The starting design is a 124-residue nanobody (VHH) directed at an AA1-like domain-containing protein from Coniochaeta. Residues are numbered sequentially along each chain, not by an antibody scheme.

Target: MHLPTILPTLALLLTTASAAVIQRQNDPHVLDFRTWGSSDCGQDNQGIWTFTESDVTGECKHFADYGVVVNSLSLVSLTQPSNHTLQVFWSDDCDSMDYHFPTPDRSCFAPPEGINLKAFRIN

Starting design: QVQLQESGGGLVQAGGSLRLSCAASEHISRFYILGWFRQAPGKEREFVAAIRVGDDRTYYADSVKGRFTISRDNAKRTQYLQMSSLKPEDTAVYYCAASRKGGNISYSETYTYWGQGTQVTVSS

Structure prediction before any mutation:
Amino acid sequence: MHLPTILPTLALLLTTASAAVIQRQNDPHVLDFRTWGSSDCGQDNQGIWTFTESDVTGECKHFADYGVVVNSLSLVSLTQPSNHTLQVFWSDDCDSMDYHFPTPDRSCFAPPEGINLKAFRIN
Amino acid sequence: QVQLQESGGGLVQAGGSLRLSCAASEHISRFYILGWFRQAPGKEREFVAAIRVGDDRTYYADSVKGRFTISRDNAKRTQYLQMSSLKPEDTAVYYCAASRKGGNISYSETYTYWGQGTQVTVSS
Repeated sequence: MHLPTILPTLALLLTTASAAVIQRQNDPHVLDFRTWGSSDCGQDNQGIWTFTESDVTGECKHFADYGVVVNSLSLVSLTQPSNHTLQVFWSDDCDSMDYHFPTPDRSCFAPPEGINLKAFRIN
Repeated sequence: QVQLQESGGGLVQAGGSLRLSCAASEHISRFYILGWFRQAPGKEREFVAAIRVGDDRTYYADSVKGRFTISRDNAKRTQYLQMSSLKPEDTAVYYCAASRKGGNISYSETYTYWGQGTQVTVSS
């Protein structure tokens, strides 16, 4: 069921926020990113990674735990306003200097040629 | 303990439609992601569809995009998979799943809670 898209945008923010968003506000969405097996964000689409505030623990997370080899990535959304960043690594741990902070503009990031992304952290 | 129970599976002719339901033992607003997976004989379980509870954003496997629709009804503690234009290759056991945490929506490792499965058979 769909309300008129434009006029009730403010009403949707005010009214739909009452039930579903109140439950959402206890653990709000933080960011989404997409990964690919190709290095150009064009082939072997591996789907969307989505995270909430409760997922932001500073823990180093490994793409290999999901059985994927990641060669490119784009940050699809970052809920605003935000102090959070996505940090992606082409090393096995999140303490190395081999990292990048993708921008939330859907631009494609790939690590140096012949290297895959191995870990990520949400700050 | 969270329990998920699928229903609505069965035999249907190619080109037909079927609606699967998944009832949860708790309010589905307590989950972050609700999803459907399927497994055909001799194949690995594969992603079908997911819905993000807070904003109802939906995600689909390429093989079902445009034919399947995931939705939810909080009052009934139920998620749904509406399947249309069914093909013999859609024949599988369909599992509903849920997670309280984030991860890759397409990967079974993200989902903590699983139903027991319902058989969908599409005859040619």

The nanobody sits against the target strand running from Gln46 to Thr52. In CDR3, the backbones of Gly103 and Ile105 pair with those of target Thr50 and Ile48. Binder Gly102 hydrogen-bonds to target Asp55, and binder Asn104 lies against target Trp49 while bonding to the backbone of Gln46. Further along the loop, Tyr107 touches target Gln46 and Val68, and Glu109 rests on target Tyr66.

From CDR1, Tyr32 covers target Arg24, Thr50, Phe51 and Thr52, with Ile33 also against Thr50. From CDR2, Arg52 forms a salt bridge with target Asp32, and Tyr59 meets target Ile48.

All structures and binding changes described here are computed predictions, none confirmed by measurement. Each mutant is compared with its parent, the best design up to that point.

## Mutant 1: R52K, R57K, T110A

The affinity of the R52K, R57K, T110A mutant is estimated to be far lower than the parent's. No reliable pose emerges, and the mutations are dropped. In the parent, binder Arg52 hydrogen-bonds to target His29 and Thr50 besides pairing with Asp32, whereas Arg57 and Thr110 only graze target Asp32 and Tyr66, respectively. Lysine keeps the charge but lacks the broad guanidinium group that can engage several partners. R52K is therefore the likeliest cause, although it is not tested alone.

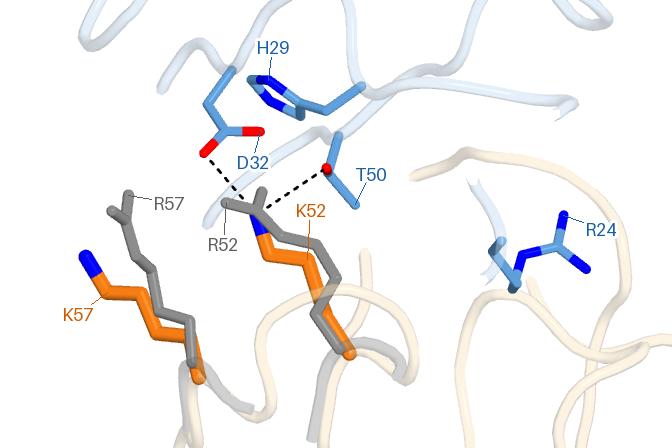
R52K and R57K near target Arg24, His29, Asp32 and Thr50, with old side chains gray, new ones orange and target residues blue. Here and below, any dashes link polar atoms that lie close in one sampled model; a bond that most other predictions lack is treated as absent in the text.

## Mutant 2: Y32W, G103M, S106N

Together, Y32W, G103M and S106N seem to diminish predicted affinity sharply. The complex cannot be modelled with confidence, and the parent is retained. Tryptophan is bulkier than binder Tyr32 and lacks its hydroxyl, which may compromise the hydrogen bond to target Thr50. Methionine adds a side chain where Gly103 meets the target backbone. Binder Ser106 only brushes target Gln46 and Gly47, so it has less to lose, but the effects cannot be separated.

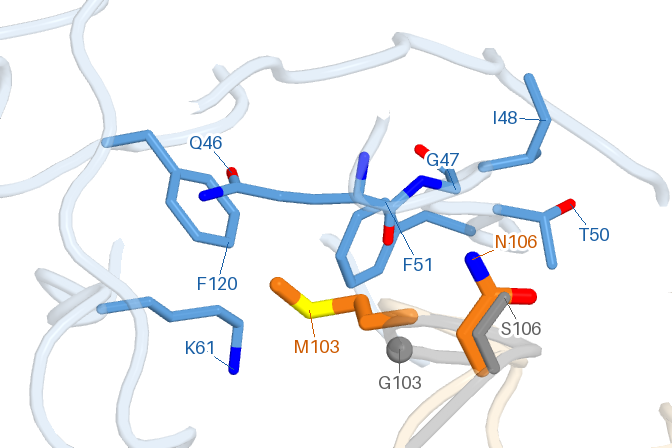
G103M and S106N laid onto the parent's pose, near target Gln46, Gly47, Ile48, Thr50 and Phe51.

## Mutant 3: I33L

With I33L in place, the binder is predicted to hold the target more tightly. Leu33 in CDR1 lies against target Thr50, as isoleucine does, and binder Ile105 gains side-chain contact with target Ile48. Moving the branch one carbon away from the backbone preserves hydrophobicity and may let the neighbouring CDR3 settle more closely on the strand. I33L is carried forward.

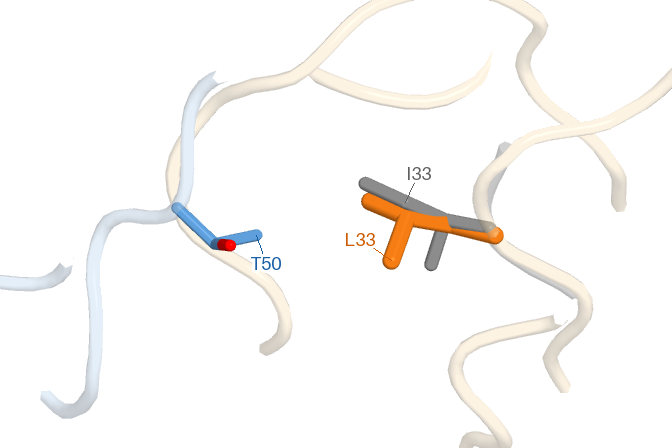
I33L beside target Thr50.

## Mutant 4: G103H

For G103H, binding is expected to decrease greatly relative to the parent. Binder His103 keeps the backbone pairing with target Thr50, adds a hydrogen bond to that backbone and touches target Phe51 and Asp55. Binder Arg52 and Arg57 also gain contact with target His29, and Arg57 forms a salt bridge with Asp32.

However, target Thr50 loses its hydrogen bond to binder Tyr32 and its contact with Leu33, and the bond from binder Gly102 to target Asp55 disappears. The ring appears to be accommodated at the expense of the central interface, which the new contacts do not make up for. Gly103 stays.

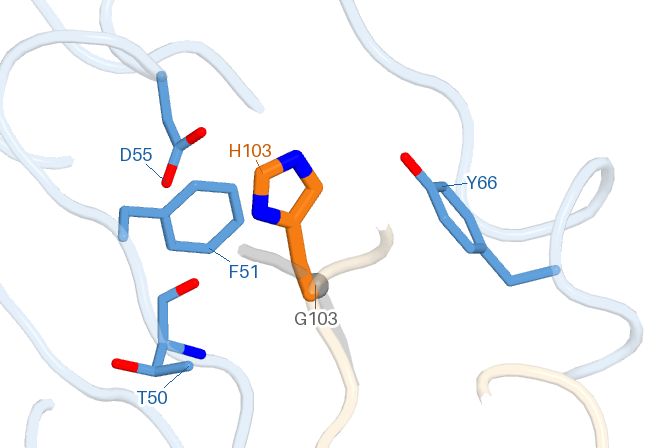
G103H among target Thr50, Phe51, Asp55 and Tyr66.

## Mutant 5: N104L

The estimated affinity of the N104L mutant is close to the parent's. Leucine cannot make the hydrogen bond from binder Asn104 to the backbone of target Gln46, but it stays against Trp49 and also touches Gly47. Binder Tyr107 gains a bond to the backbone of target Asp65 while leaving Val68, and binder Glu109 loses contact with target Tyr66. Gains and losses appear to cancel, and the parent is unchanged.

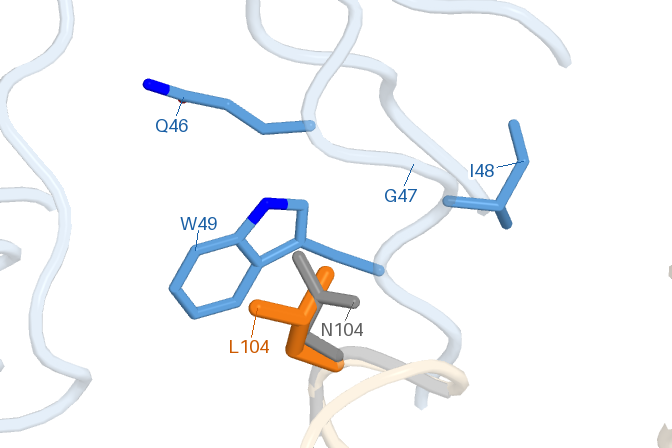
N104L alongside target Gln46, Gly47, Ile48 and Trp49.

## Mutant 6: G102K, G103V, Y107L

The combination of G102K, G103V and Y107L seems to reduce modelled affinity severely. It yields no dependable binding pose and is discarded. The binder loses both glycines that bring its backbone up to target Asp55 and Thr50, along with the Tyr107 ring, which in this parent lies on target Tyr66 and Val68. Crowding at the glycines would be consistent with G103H, but no single mutation can be blamed.

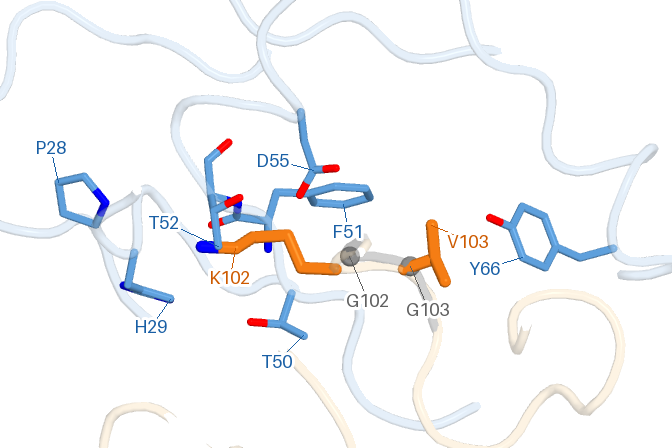
G102K and G103V laid onto the parent's pose, near target His29, Thr50, Phe51, Thr52 and Asp55.

## Mutant 7: S106G

When S106G is introduced, the binder is predicted to bind much as before. Binder Ser106 makes only glancing contact with target Gln46 and Gly47, and glycine makes no persistent contact. The serine side chain appears to contribute little in this parent, but removing it brings no advantage, so it remains.

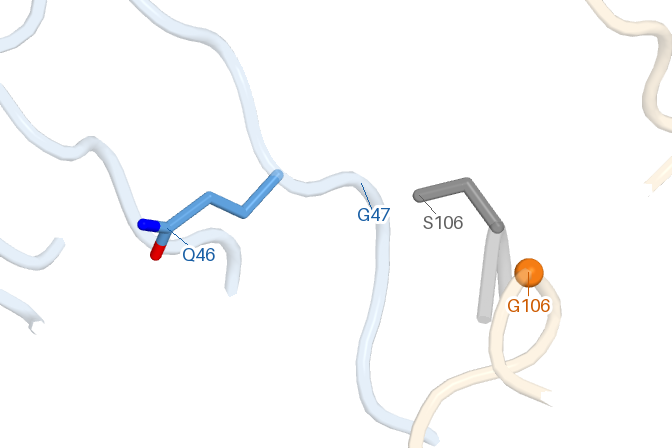
S106G near target Gln46 and Gly47.

## Mutant 8: Y107N

With Y107N, binding is expected to increase over that of the parent. Binder Tyr107 lies against target Tyr66 and Val68. The smaller asparagine gives up Val68 but stays against Tyr66 and hydrogen-bonds to its backbone. A short amide seems to suit this edge of the site better than a large ring, perhaps because it reaches the main chain while keeping close contact. Y107N joins I33L in the parent.

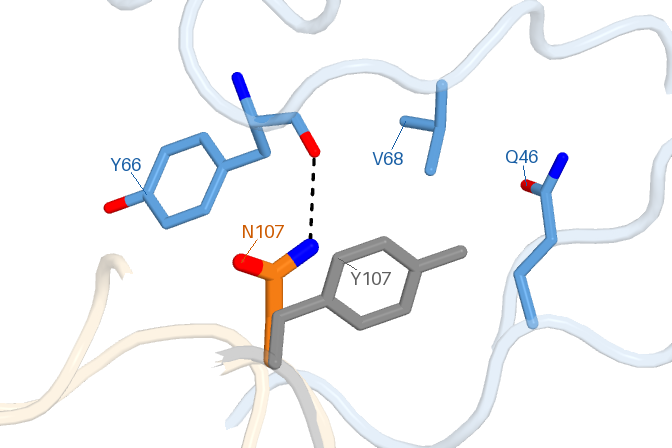
Y107N near target Gln46, Tyr66 and Val68.

## Mutant 9: N104L with Asn107 present

The affinity of N104L on the updated parent is estimated to be lower than that of the parent itself. Binder Leu104 again trades the hydrogen bond to target Gln46 for contact with Gly47, while keeping Trp49. This time, binder Asn107 and Glu109 both lose their packing against target Tyr66, and no new bond compensates. The cost of leucine thus seems to depend on position 107, where tyrosine can find an alternative bond to target Asp65. Asn104 is kept.

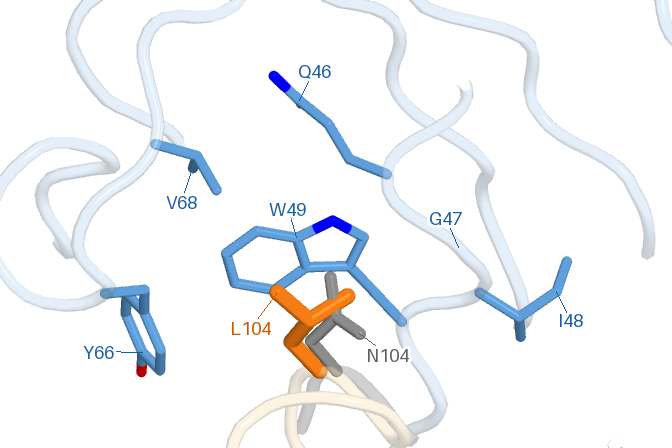
N104L with target Gln46, Gly47, Trp49, Tyr66 and Val68.

## Mutant 10: R57S, K101R, E109M

Jointly, R57S, K101R and E109M seem to enhance predicted affinity, and all three are carried forward. The contacts hardly change. Binder position 57 has no lasting target contact as either arginine or serine, position 101 still skims target Asp55, and Met109 rests on target Tyr66 as glutamate does. Methionine may be a better partner for that aromatic ring, and it removes a negative charge near target Asp65. This is plausible, but the mutant does not show which mutation is responsible.

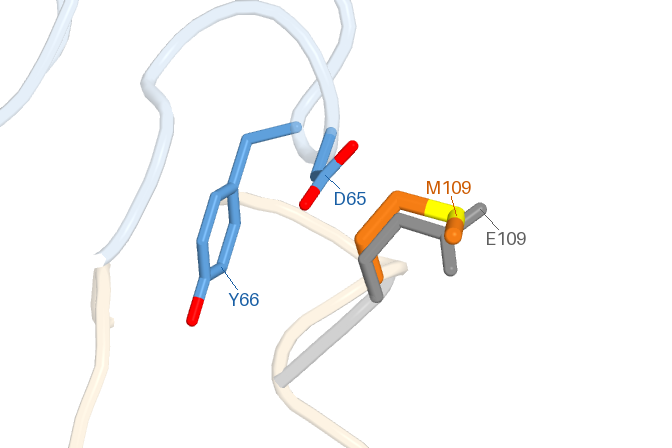
E109M beside target Asp65 and Tyr66.

## Mutant 11: G103Y

Once G103Y is made, the binder is predicted to bind far more weakly. No credible pose is found, so the parent stands. Binder Gly103 pairs directly with the backbone of target Thr50, and that close approach probably leaves too little room for a phenol ring, in keeping with the disruption caused by histidine.

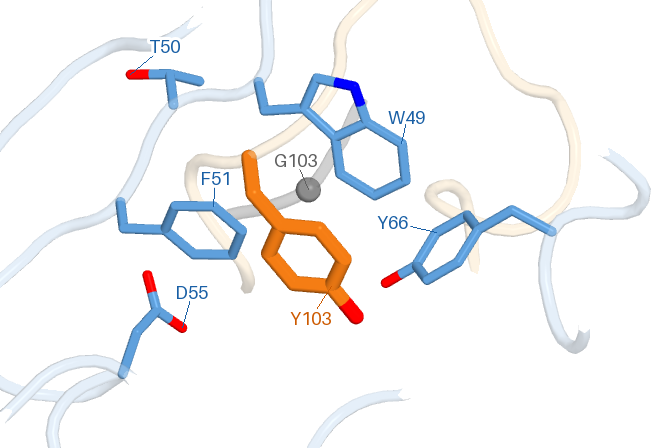
G103Y laid onto the parent's pose, among target Trp49, Thr50, Phe51, Asp55 and Tyr66.

## Mutant 12: G102R

For G102R, binding is expected to fall well below the parent's. The model does not settle on a pose, and the mutation is rejected. A positive side chain might look attractive beside target Asp55, but binder Gly102 already bonds to that residue through its backbone. Glycine's small size or unusual range of backbone angles probably matters more than charge, which also fits the mutant containing G102K.

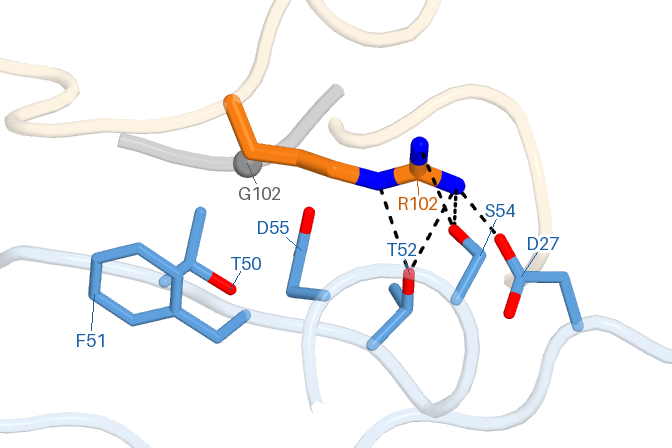
G102R near target Asp27, Thr52, Ser54 and Asp55.

## Mutant 13: N104I

The N104I mutant is estimated to have much lower affinity than the parent. Binder Ile104 touches target Trp49 and Tyr66, but the hydrogen bond to the Gln46 backbone is gone and the nanobody shifts on the target. Binder Asn107 no longer packs against target Tyr66, while Arg52 and Tyr59 gain contact with target His29 and Ile48, respectively. Leucine loses the same hydrogen bond at less cost, so isoleucine's branch next to the backbone may be an added strain. Asn104 remains.

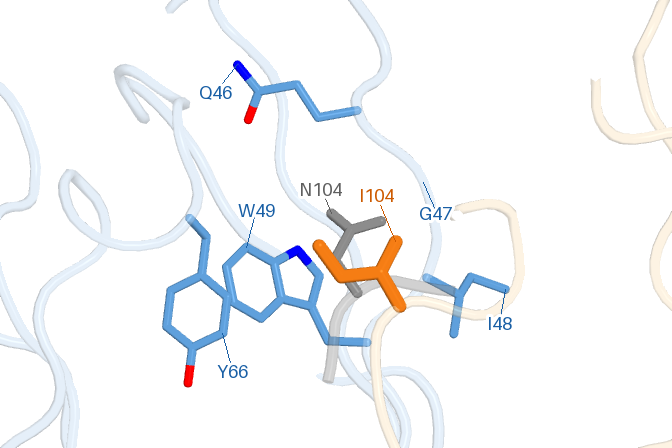
N104I near target Gln46, Gly47, Ile48, Trp49 and Tyr66.

## Mutant 14: G103T

G103T seems to weaken computed affinity drastically. The binder cannot be placed reliably, and the mutation is not kept. Threonine is much smaller than histidine or tyrosine and carries a hydroxyl, so the difficulty at binder position 103 extends beyond large rings. Even a short, branched side chain probably hinders the close approach to target Thr50.

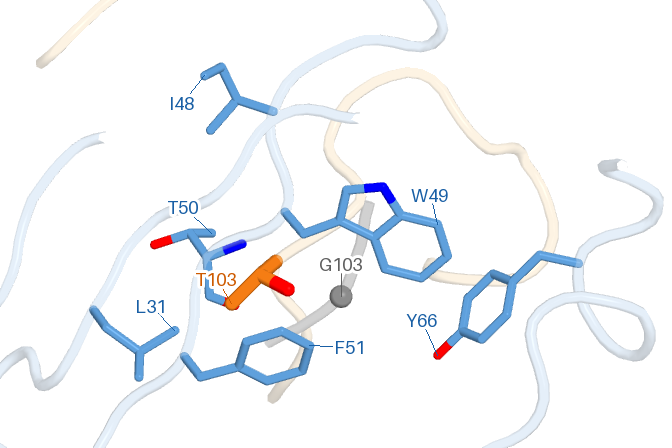
G103T laid onto the parent's pose, near target Ile48, Trp49, Thr50 and Phe51.

## Mutant 15: R101K

With the reversion R101K, the binder is predicted to bind about as tightly as the parent. Both arginine and lysine at this CDR3 position make only marginal contact with target Asp55. Their equivalence suggests that the gain in mutant 10 comes from R57S, E109M or both. The parent keeps Arg101.

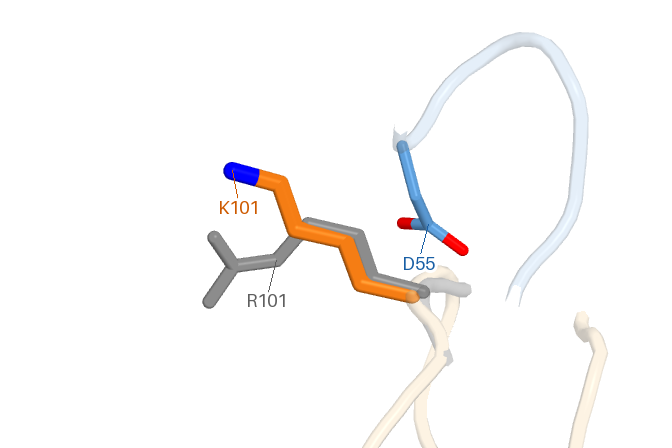
R101K beside target Asp55.

## Mutant 16: G103I

For G103I, binding is expected to drop steeply relative to the parent. No trustworthy pose is obtained, and glycine is retained. Although target Trp49, Phe51 and Tyr66 offer aromatic surface nearby, a hydrophobic side chain does not appear able to use it. Like threonine, isoleucine presumably crowds the junction between binder position 103 and target Thr50.

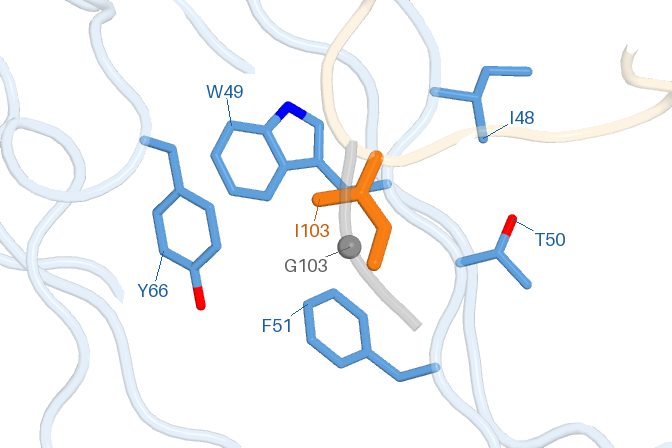
G103I among target Ile48, Trp49, Thr50, Phe51 and Tyr66.

## Mutant 17: G103L

The estimated affinity of the G103L mutant is far below the parent's. Again there is no convincing complex, and the parent is kept. Moving the branch away from the backbone does not rescue binder position 103. Since polar, aliphatic and aromatic replacements all fare badly, the fit beside target Thr50 probably depends on glycine's lack of a side chain, its flexibility or both.

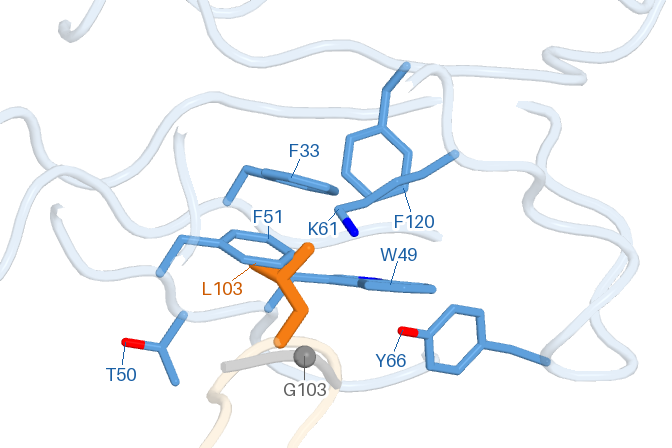
G103L laid onto the parent's pose, near target Trp49, Thr50, Phe51 and Tyr66.

## The resulting design

The best design is mutant 10, which carries I33L, R57S, K101R, Y107N and E109M. It is predicted to bind far better than the starting nanobody, with a confidently modelled interface.

Final design: QVQLQESGGGLVQAGGSLRLSCAASEHISRFYLLGWFRQAPGKEREFVAAIRVGDDSTYYADSVKGRFTISRDNAKRTQYLQMSSLKPEDTAVYYCAASRRGGNISNSMTYTYWGQGTQVTVSS

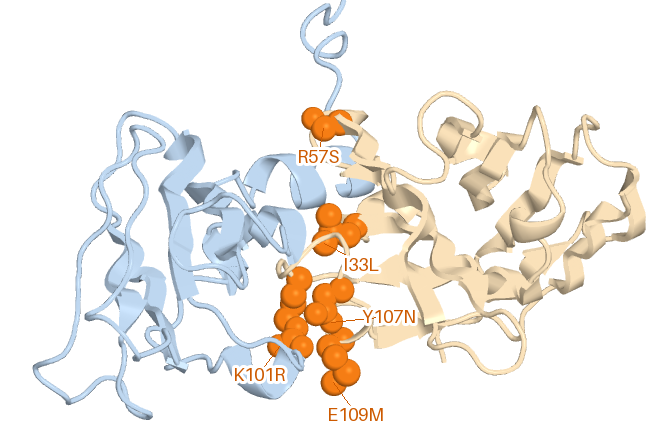
The whole final complex, with the target pale blue, the binder pale orange and side chains that differ from the start as orange spheres.

## What the target wants from a binder

The predictions favor a CDR3 that pairs with the target strand through the backbones of Gly103 and Ile105, with Gly102 bonding to target Asp55. Asparagine is preferred at binder position 104, where it lies on target Trp49 and bonds to the Gln46 backbone. Binder Ser106 also bonds to that backbone in the final model, although it appears dispensable in an earlier parent.

Around target Thr50, the favored binder has leucine at position 33 and retains Tyr32 and Arg52, the latter paired with target Asp32. Neither retained residue is varied alone, so their importance is inferred mainly from their contacts. At target Tyr66, the predictions favor a small amide at binder position 107 and are compatible with methionine at 109, whose benefit is not separated from that of Ser57. Arginine and lysine serve about equally at binder position 101.

The changes to avoid are side chains at binder positions 102 and 103, and aliphatic replacements of Asn104, especially isoleucine. The predicted gains come from adjusting the residues around the paired backbones while leaving that pairing undisturbed.